Substitutions in a minibinder against a Streptomyces primase/polymerase protein

The starting design is a 78-residue, largely helical minibinder that the model cannot place on its target with any confidence. That target is a Streptomyces DNA primase/polymerase bifunctional N-terminal domain-containing protein, possibly just one domain of it. Nothing here was tested at the bench; all structures and binding effects are computed.

Target sequence: MMSDPERGPGPQPPRWMPTGDESDLRPVGEWWDVIRTVEVIGLRAIDLLEEAGCQVGPVILHPESLEPRLYFLVPAGASSNWNEPDTVALGRTCHIVVPPITKTSPPGLHWRKPPSAPRVLSEREPLRRAIAKARRERRGRSPGSSRNGFH

Starting design: PPPPPPPYSAEERRRRRLVRQLIAVLKNDIRRAKKSKGSETEDIIIKVVATIESAKPLMNEEERDIAAELLDELNNAV

Co-folded model of the target and the binder:
Amino acid sequence: MMSDPERGPGPQPPRWMPTGDESDLRPVGEWWDVIRTVEVIGLRAIDLLEEAGCQVGPVILHPESLEPRLYFLVPAGASSNWNEPDTVALGRTCHIVVPPITKTSPPGLHWRKPPSAPRVLSEREPLRRAIAKARRERRGRSPGSSRNGFH
Amino acid sequence: PPPPPPPYSAEERRRRRLVRQLIAVLKNDIRRAKKSKGSETEDIIIKVVATIESAKPLMNEEERDIAAELLDELNNAV
Repeated sequence: MMSDPERGPGPQPPRWMPTGDESDLRPVGEWWDVIRTVEVIGLRAIDLLEEAGCQVGPVILHPESLEPRLYFLVPAGASSNWNEPDTVALGRTCHIVVPPITKTSPPGLHWRKPPSAPRVLSEREPLRRAIAKARRERRGRSPGSSRNGFH
Repeated sequence: PPPPPPPYSAEERRRRRLVRQLIAVLKNDIRRAKKSKGSETEDIIIKVVATIESAKPLMNEEERDIAAELLDELNNAV
């Protein structure tokens, strides 16, 4: 069997991915913006996106806060005019810690959805709608809450 | 001259460096918040809080104390 040394390796990791086995600091707003949710809402949003056939970009899970958080990587600029309740939108001037590509399980920060070889990110409006729906579902499960909603 | 401290592992040294860089960024953000107005100030506050929360798993106890002091400084300055 012949090997071809002129062939390059398989797909390259994104330039922003930490290059070793350690987490690293990355600016937000350069390659992507970030939408942060609480874990339970973010996990449901992922399910809704997948059920709708929408792409889901990379998602970091931060399991060790008082309430665990998910960080969705979205296109740079997508945090502008973001106004979904109970989320935090991060853009330029922020930094976050990004785990190495191999860190896909606890403890500590890890990829709940690792980056794929293509530079696929979660799209702003499908993500916002999924988060909004997940939040509505959670409110509807509160005991004794019986409200005729306005829209 | 005093003896050098024991070396940290490569992993520990990287983590300490990463947190040191983060603290420097946060100090700069607080400085910017003091000079900014209105919604830009509010944006900086939200982003500093979120950044500290995302980085806490990598911080040791002293660094978490420093982060708490930075949050107090931000809250008092704005």

Each round makes a substitution in the current lead, the best design up to that point.

Q: Binder Q21, on helix 1, has no reliable contacts, since the starting pose is uncertain. Does Q21K enhance predicted binding?

A: Yes, greatly, and the variant becomes the current lead. K21 forms a salt bridge with target D24 and rests against target L25, both on a strand. The charge pairing probably helps fix the binder in place, despite the like charge of target R26 nearby.

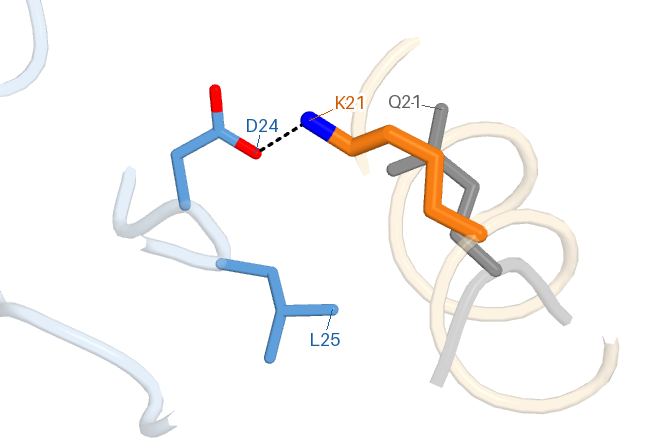
Q21K beside target D24 and L25, with the old side chain gray, the new one orange and target residues blue. Dashes in these pictures mark polar contacts in a single prediction; the text follows the consensus of the predictions, so the two can differ.

Q: Binder N60 lies in a loop and makes no lasting contact with the target. Would N60I make the binder better?

A: Probably not; it looks far worse. I60 finds no partner either, but contacts shift elsewhere. Binder L22 meets target L25 and binder E53 hydrogen-bonds to target H62, while binder R14 and L18 slip off target E22 and D24, and the K21 salt bridge breaks. The loop may help position the helices, though the contacts do not show how.

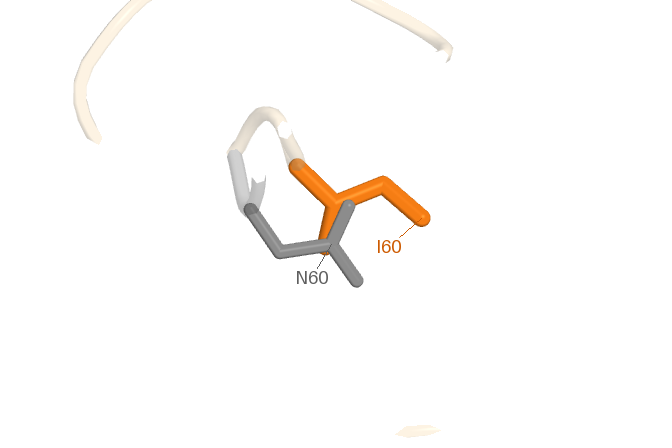
N60I, with no target residue close enough to draw.

Q: Binder K47, on helix 2, hydrogen-bonds to the backbone of target R92 and lies against target C94. If the binder carried K47E, would predicted binding get stronger?

A: No, it is predicted to weaken sharply. E47 keeps the C94 contact and touches and hydrogen-bonds to target T93, but loses the R92 bond. Elsewhere, binder E53 gains a bond to target H62 and binder L58 leaves target V97. A carboxylate cannot donate a hydrogen bond as lysine does, which may make it a poor match for this loop.

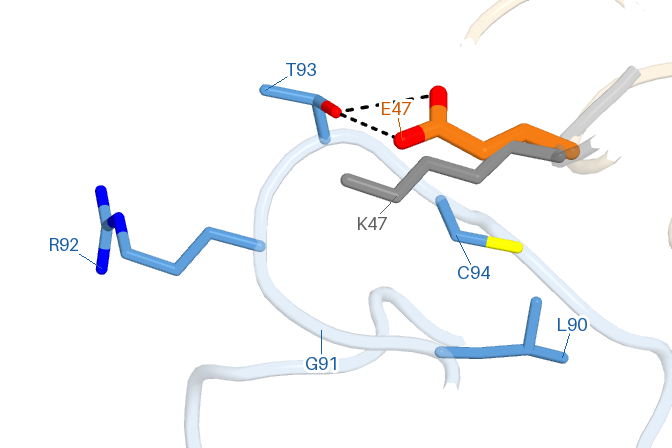
K47E with target L90, G91, R92, T93 and C94.

Q: Binder S54, on helix 2, sits against target I96 and hydrogen-bonds to the backbone of target V97. If S54D were made, would modelled binding suffer?

A: Yes, badly, and the model can no longer place the binder reliably. Serine is small enough to approach the strand closely, whereas aspartate probably forces extra bulk and a charge against nonpolar side chains.

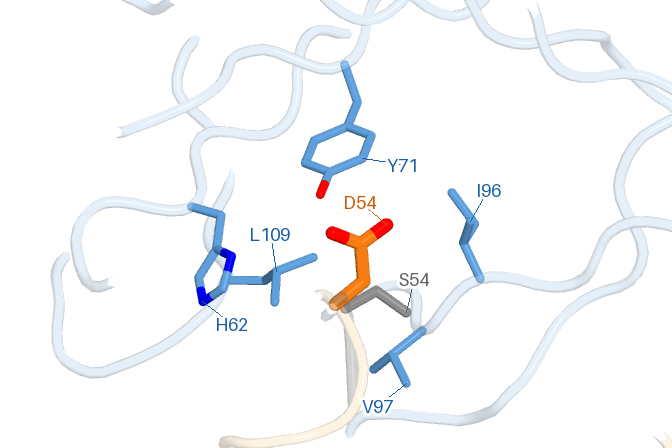
S54D laid onto the earlier pose, with target H62, Y71, I96, V97 and L109.

Q: Binder L18, on helix 1, leans on target D24. True or false: L18I is predicted to bind less tightly than the current lead.

A: False; predicted binding is roughly equal, and L18 stays. I18 touches D24 too, so a similarly sized nonpolar side chain appears to serve equally well.

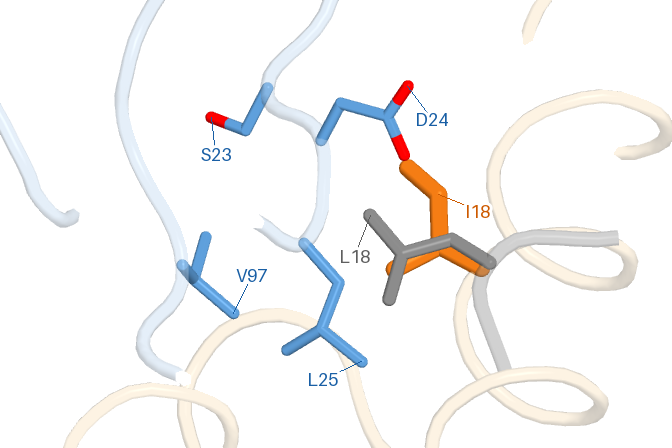
L18I with target S23, D24, L25 and V97.

Q: Binder K47 still meets target C94 and the backbone of target R92. Is the K47N variant expected to be a stronger binder?

A: No, it is a weaker one in the model. N47 keeps both contacts and adds packing and a hydrogen bond with target T93. Binder S54 also gains a backbone hydrogen bond to target H62, and binder E11 moves away from the like-charged target E22. These apparent gains do not explain the decline. Since glutamate also fared poorly, lysine's length or positive charge probably matters.

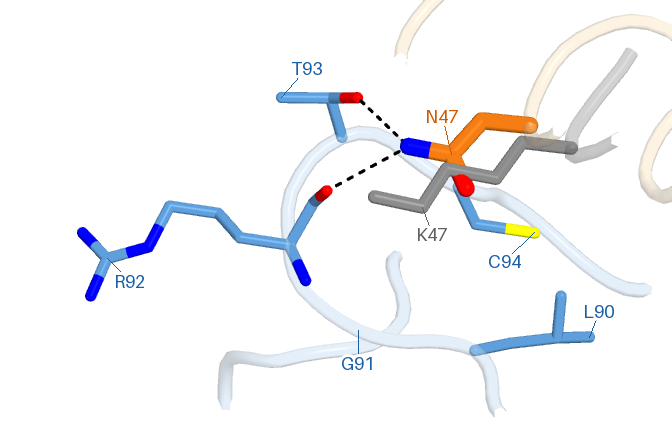
K47N with target L90, G91, R92, T93 and C94.

Q: Binder L58, on helix 2, rests against target V97. Does L58W enhance predicted binding?

A: Yes, it does, and the current lead now carries Q21K/L58W. W58 keeps V97 and also reaches target S23 and L109, so its broad ring probably covers surface that leucine left open. Binder S54 bonds to target H62 and binder E11 leaves target E22, but both changes also came with the weaker K47N, making the ring the likelier cause.

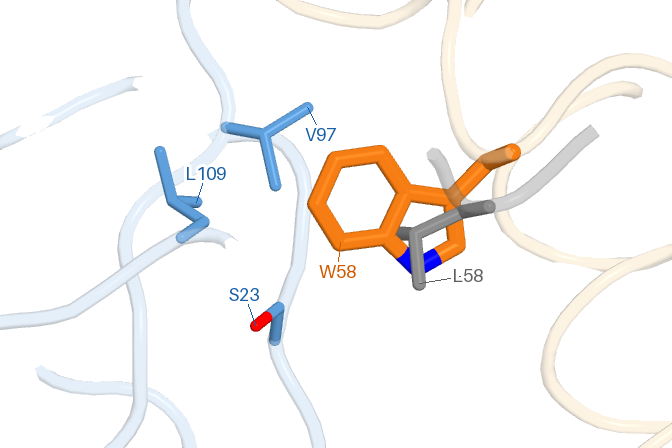
L58W with target S23, V97 and L109.

Q: Binder A50, on helix 2, nestles against target L90. Would A50D make the binder better?

A: Probably not; it looks far worse, with no dependable pose. A spot that suits a methyl group against leucine likely has little room for a larger, charged side chain.

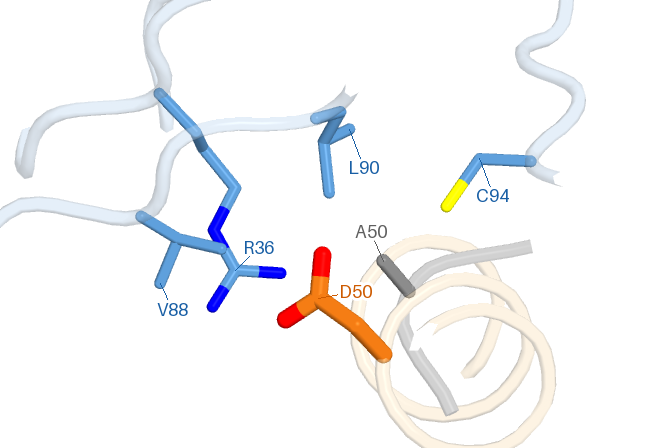
A50D with target R36, V88, L90 and C94.

Q: Binder T51, on helix 2, touches target H95 and hydrogen-bonds to its backbone. If the binder carried T51K, would predicted binding get stronger?

A: No, it would be expected to weaken greatly. The binder takes a different pose, in which K51 has no stable partner. Lysine is probably too long to replace threonine's short-range bond to the strand.

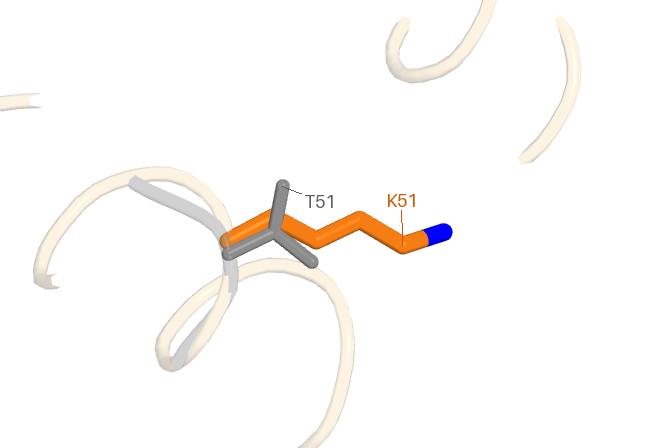
T51K with the old binder laid onto the variant's pose, and no target residue close enough to draw.

Q: Binder R14, on helix 1, lies against target E22 and forms a salt bridge with it. If R14E were made, would modelled binding suffer?

A: No, it holds steady in the model, and R14 stays. E14 still touches E22, without the salt bridge. That pairing seems to contribute little, perhaps because water screens charges on this target loop.

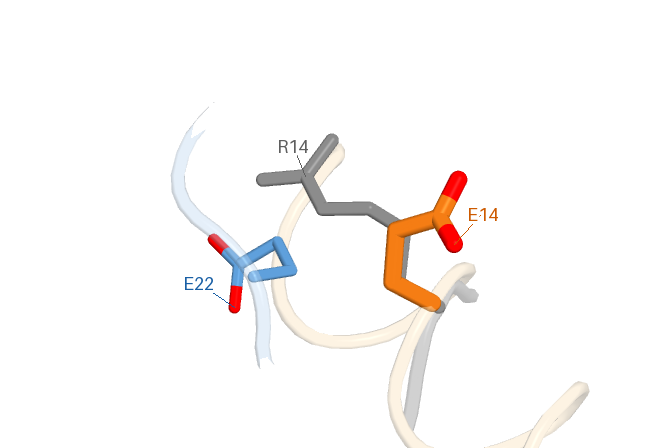
R14E with target E22.

Q: Binder K56, on helix 2, only grazes target E64. True or false: K56R is predicted to bind less tightly than the current lead.

A: False; the two are predicted to be about equal, so K56 stays. R56 holds no lasting contact, while neighbouring binder P57 meets E64. Position 56 seems to lie at the fringe of the interface.

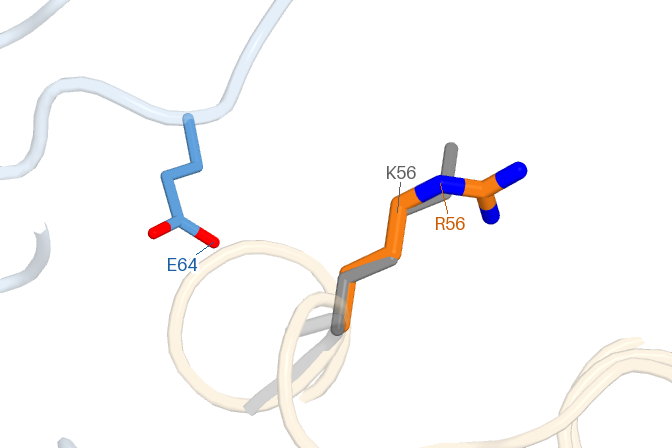
K56R with target E64.

Q: Binder A50 has its methyl group against target L90. Is the A50N variant expected to be a stronger binder?

A: No, it is far weaker in the model, and its placement becomes uncertain. Asparagine is neutral and about the size of aspartate, so charge alone cannot explain both results. Bulk or polarity beside L90 is the likelier problem.

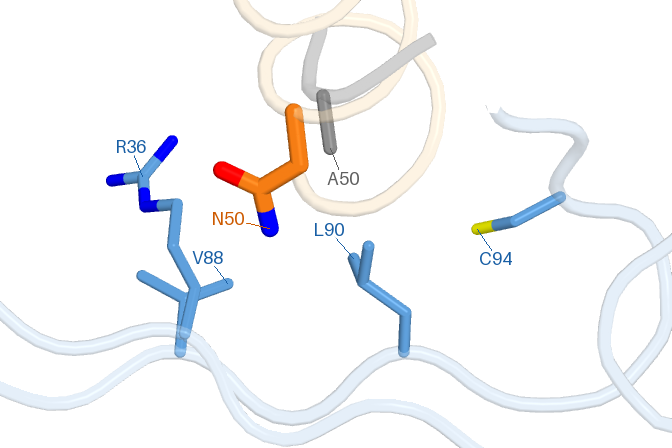
A50N with target R36, V88, L90 and C94.

Q: Binder K56 makes only glancing contact with target E64. Does K56Y enhance predicted binding?

A: No, predicted binding is essentially unaltered, and the lysine is kept. Y56 finds no steady partner, and binder P57 again meets E64. With arginine and tyrosine both tolerated, this side chain probably does little for binding.

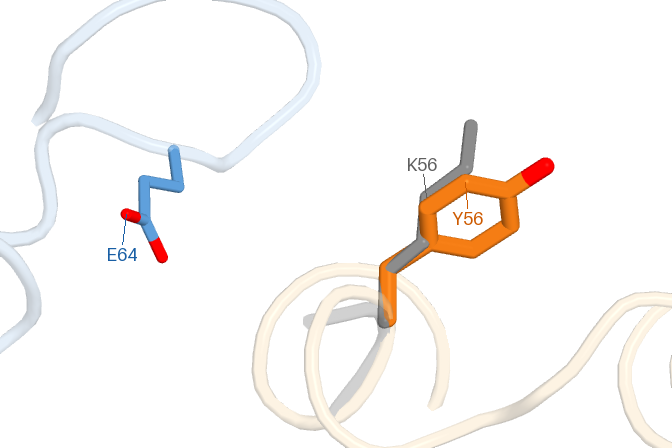
K56Y with target E64.

Q: Binder I46, on helix 2, just brushes target V88. Would I46M make the binder better?

A: Probably not; it looks unchanged, and I46 stays. The flexible M46 reaches target L90, but an added contact need not bring a gain, perhaps because binder A50 already covers part of that leucine.

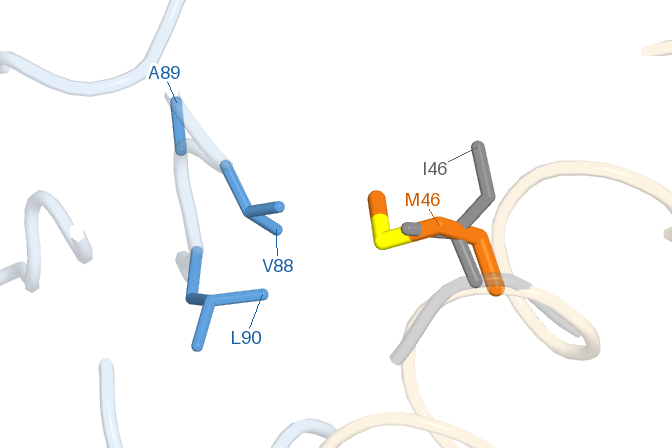
I46M with target V88, A89 and L90.

Q: In the current lead, binder L18 touches target D24 and V97. If the binder carried L18D, would predicted binding get stronger?

A: No, it is predicted to weaken severely, and the pose becomes unreliable. Aspartate would put a negative charge beside D24 and withdraw nonpolar cover from V97. Isoleucine does neither, which may be why it was tolerated.

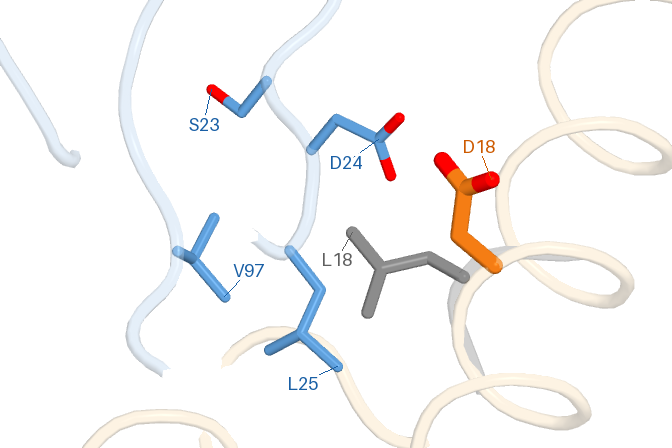
L18D laid onto the earlier pose, with target S23, D24, L25 and V97.

Q: Binder V25, on helix 1, sits against target H95. If V25G were made, would modelled binding suffer?

A: Yes, heavily; the model no longer settles on a pose. Glycine removes the side chain that meets the histidine ring and also tends to loosen helices, and either could be responsible.

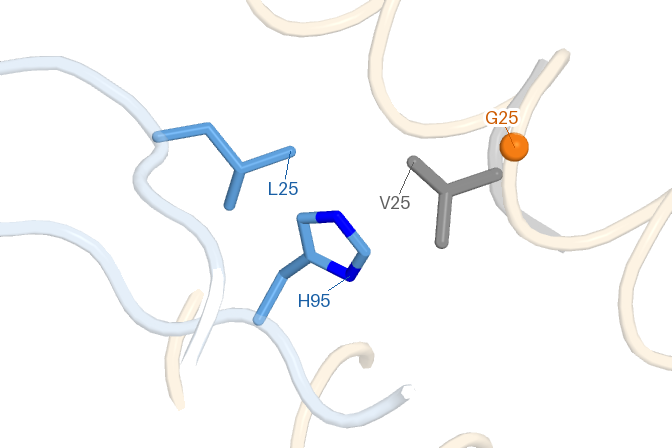
V25G laid onto the earlier pose, with target L25 and H95.

The best design overall is Q21K/L58W, which has a confidently modelled interface and is predicted to bind far better than the starting design.

Final design: PPPPPPPYSAEERRRRRLVRKLIAVLKNDIRRAKKSKGSETEDIIIKVVATIESAKPWMNEEERDIAAELLDELNNAV

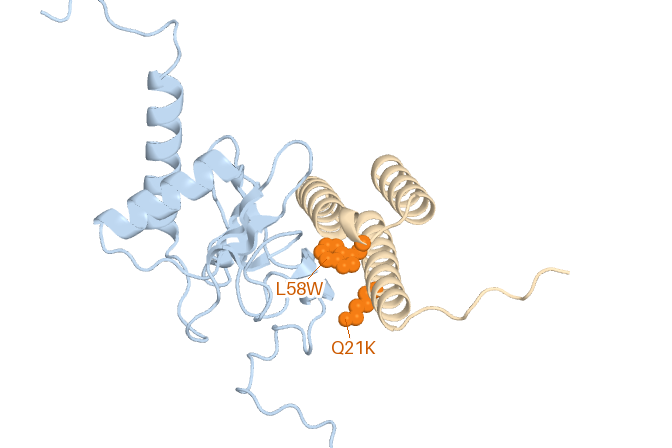
The final complex, with the target pale blue, the binder pale orange and the side chains of Q21K/L58W as orange spheres.

The predictions favor two helices laid over the target's strands around D24, L90 and H95 to V97. On binder helix 1, they favor lysine at 21 to pair with target D24, leucine or isoleucine at 18, and valine at 25 against target H95. On helix 2, they favor lysine at 47 by the target's R92 loop, alanine at 50 against target L90, short hydroxyl-bearing residues at 51 and 54 for the strand backbone, and tryptophan at 58 across target S23, V97 and L109. Binder R32 against target T93, E53 paired with target R36 and R69, and P57 against target H62 complete the modelled interface, though none was varied.

Binder positions 14, 46 and 56 tolerate the substitutions tried. The predictions argue against aspartate at 18, 50 or 54, asparagine at 47 or 50, glutamate at 47, lysine at 51, glycine at 25, and isoleucine at 60, even though that loop position makes no steady contact with the target.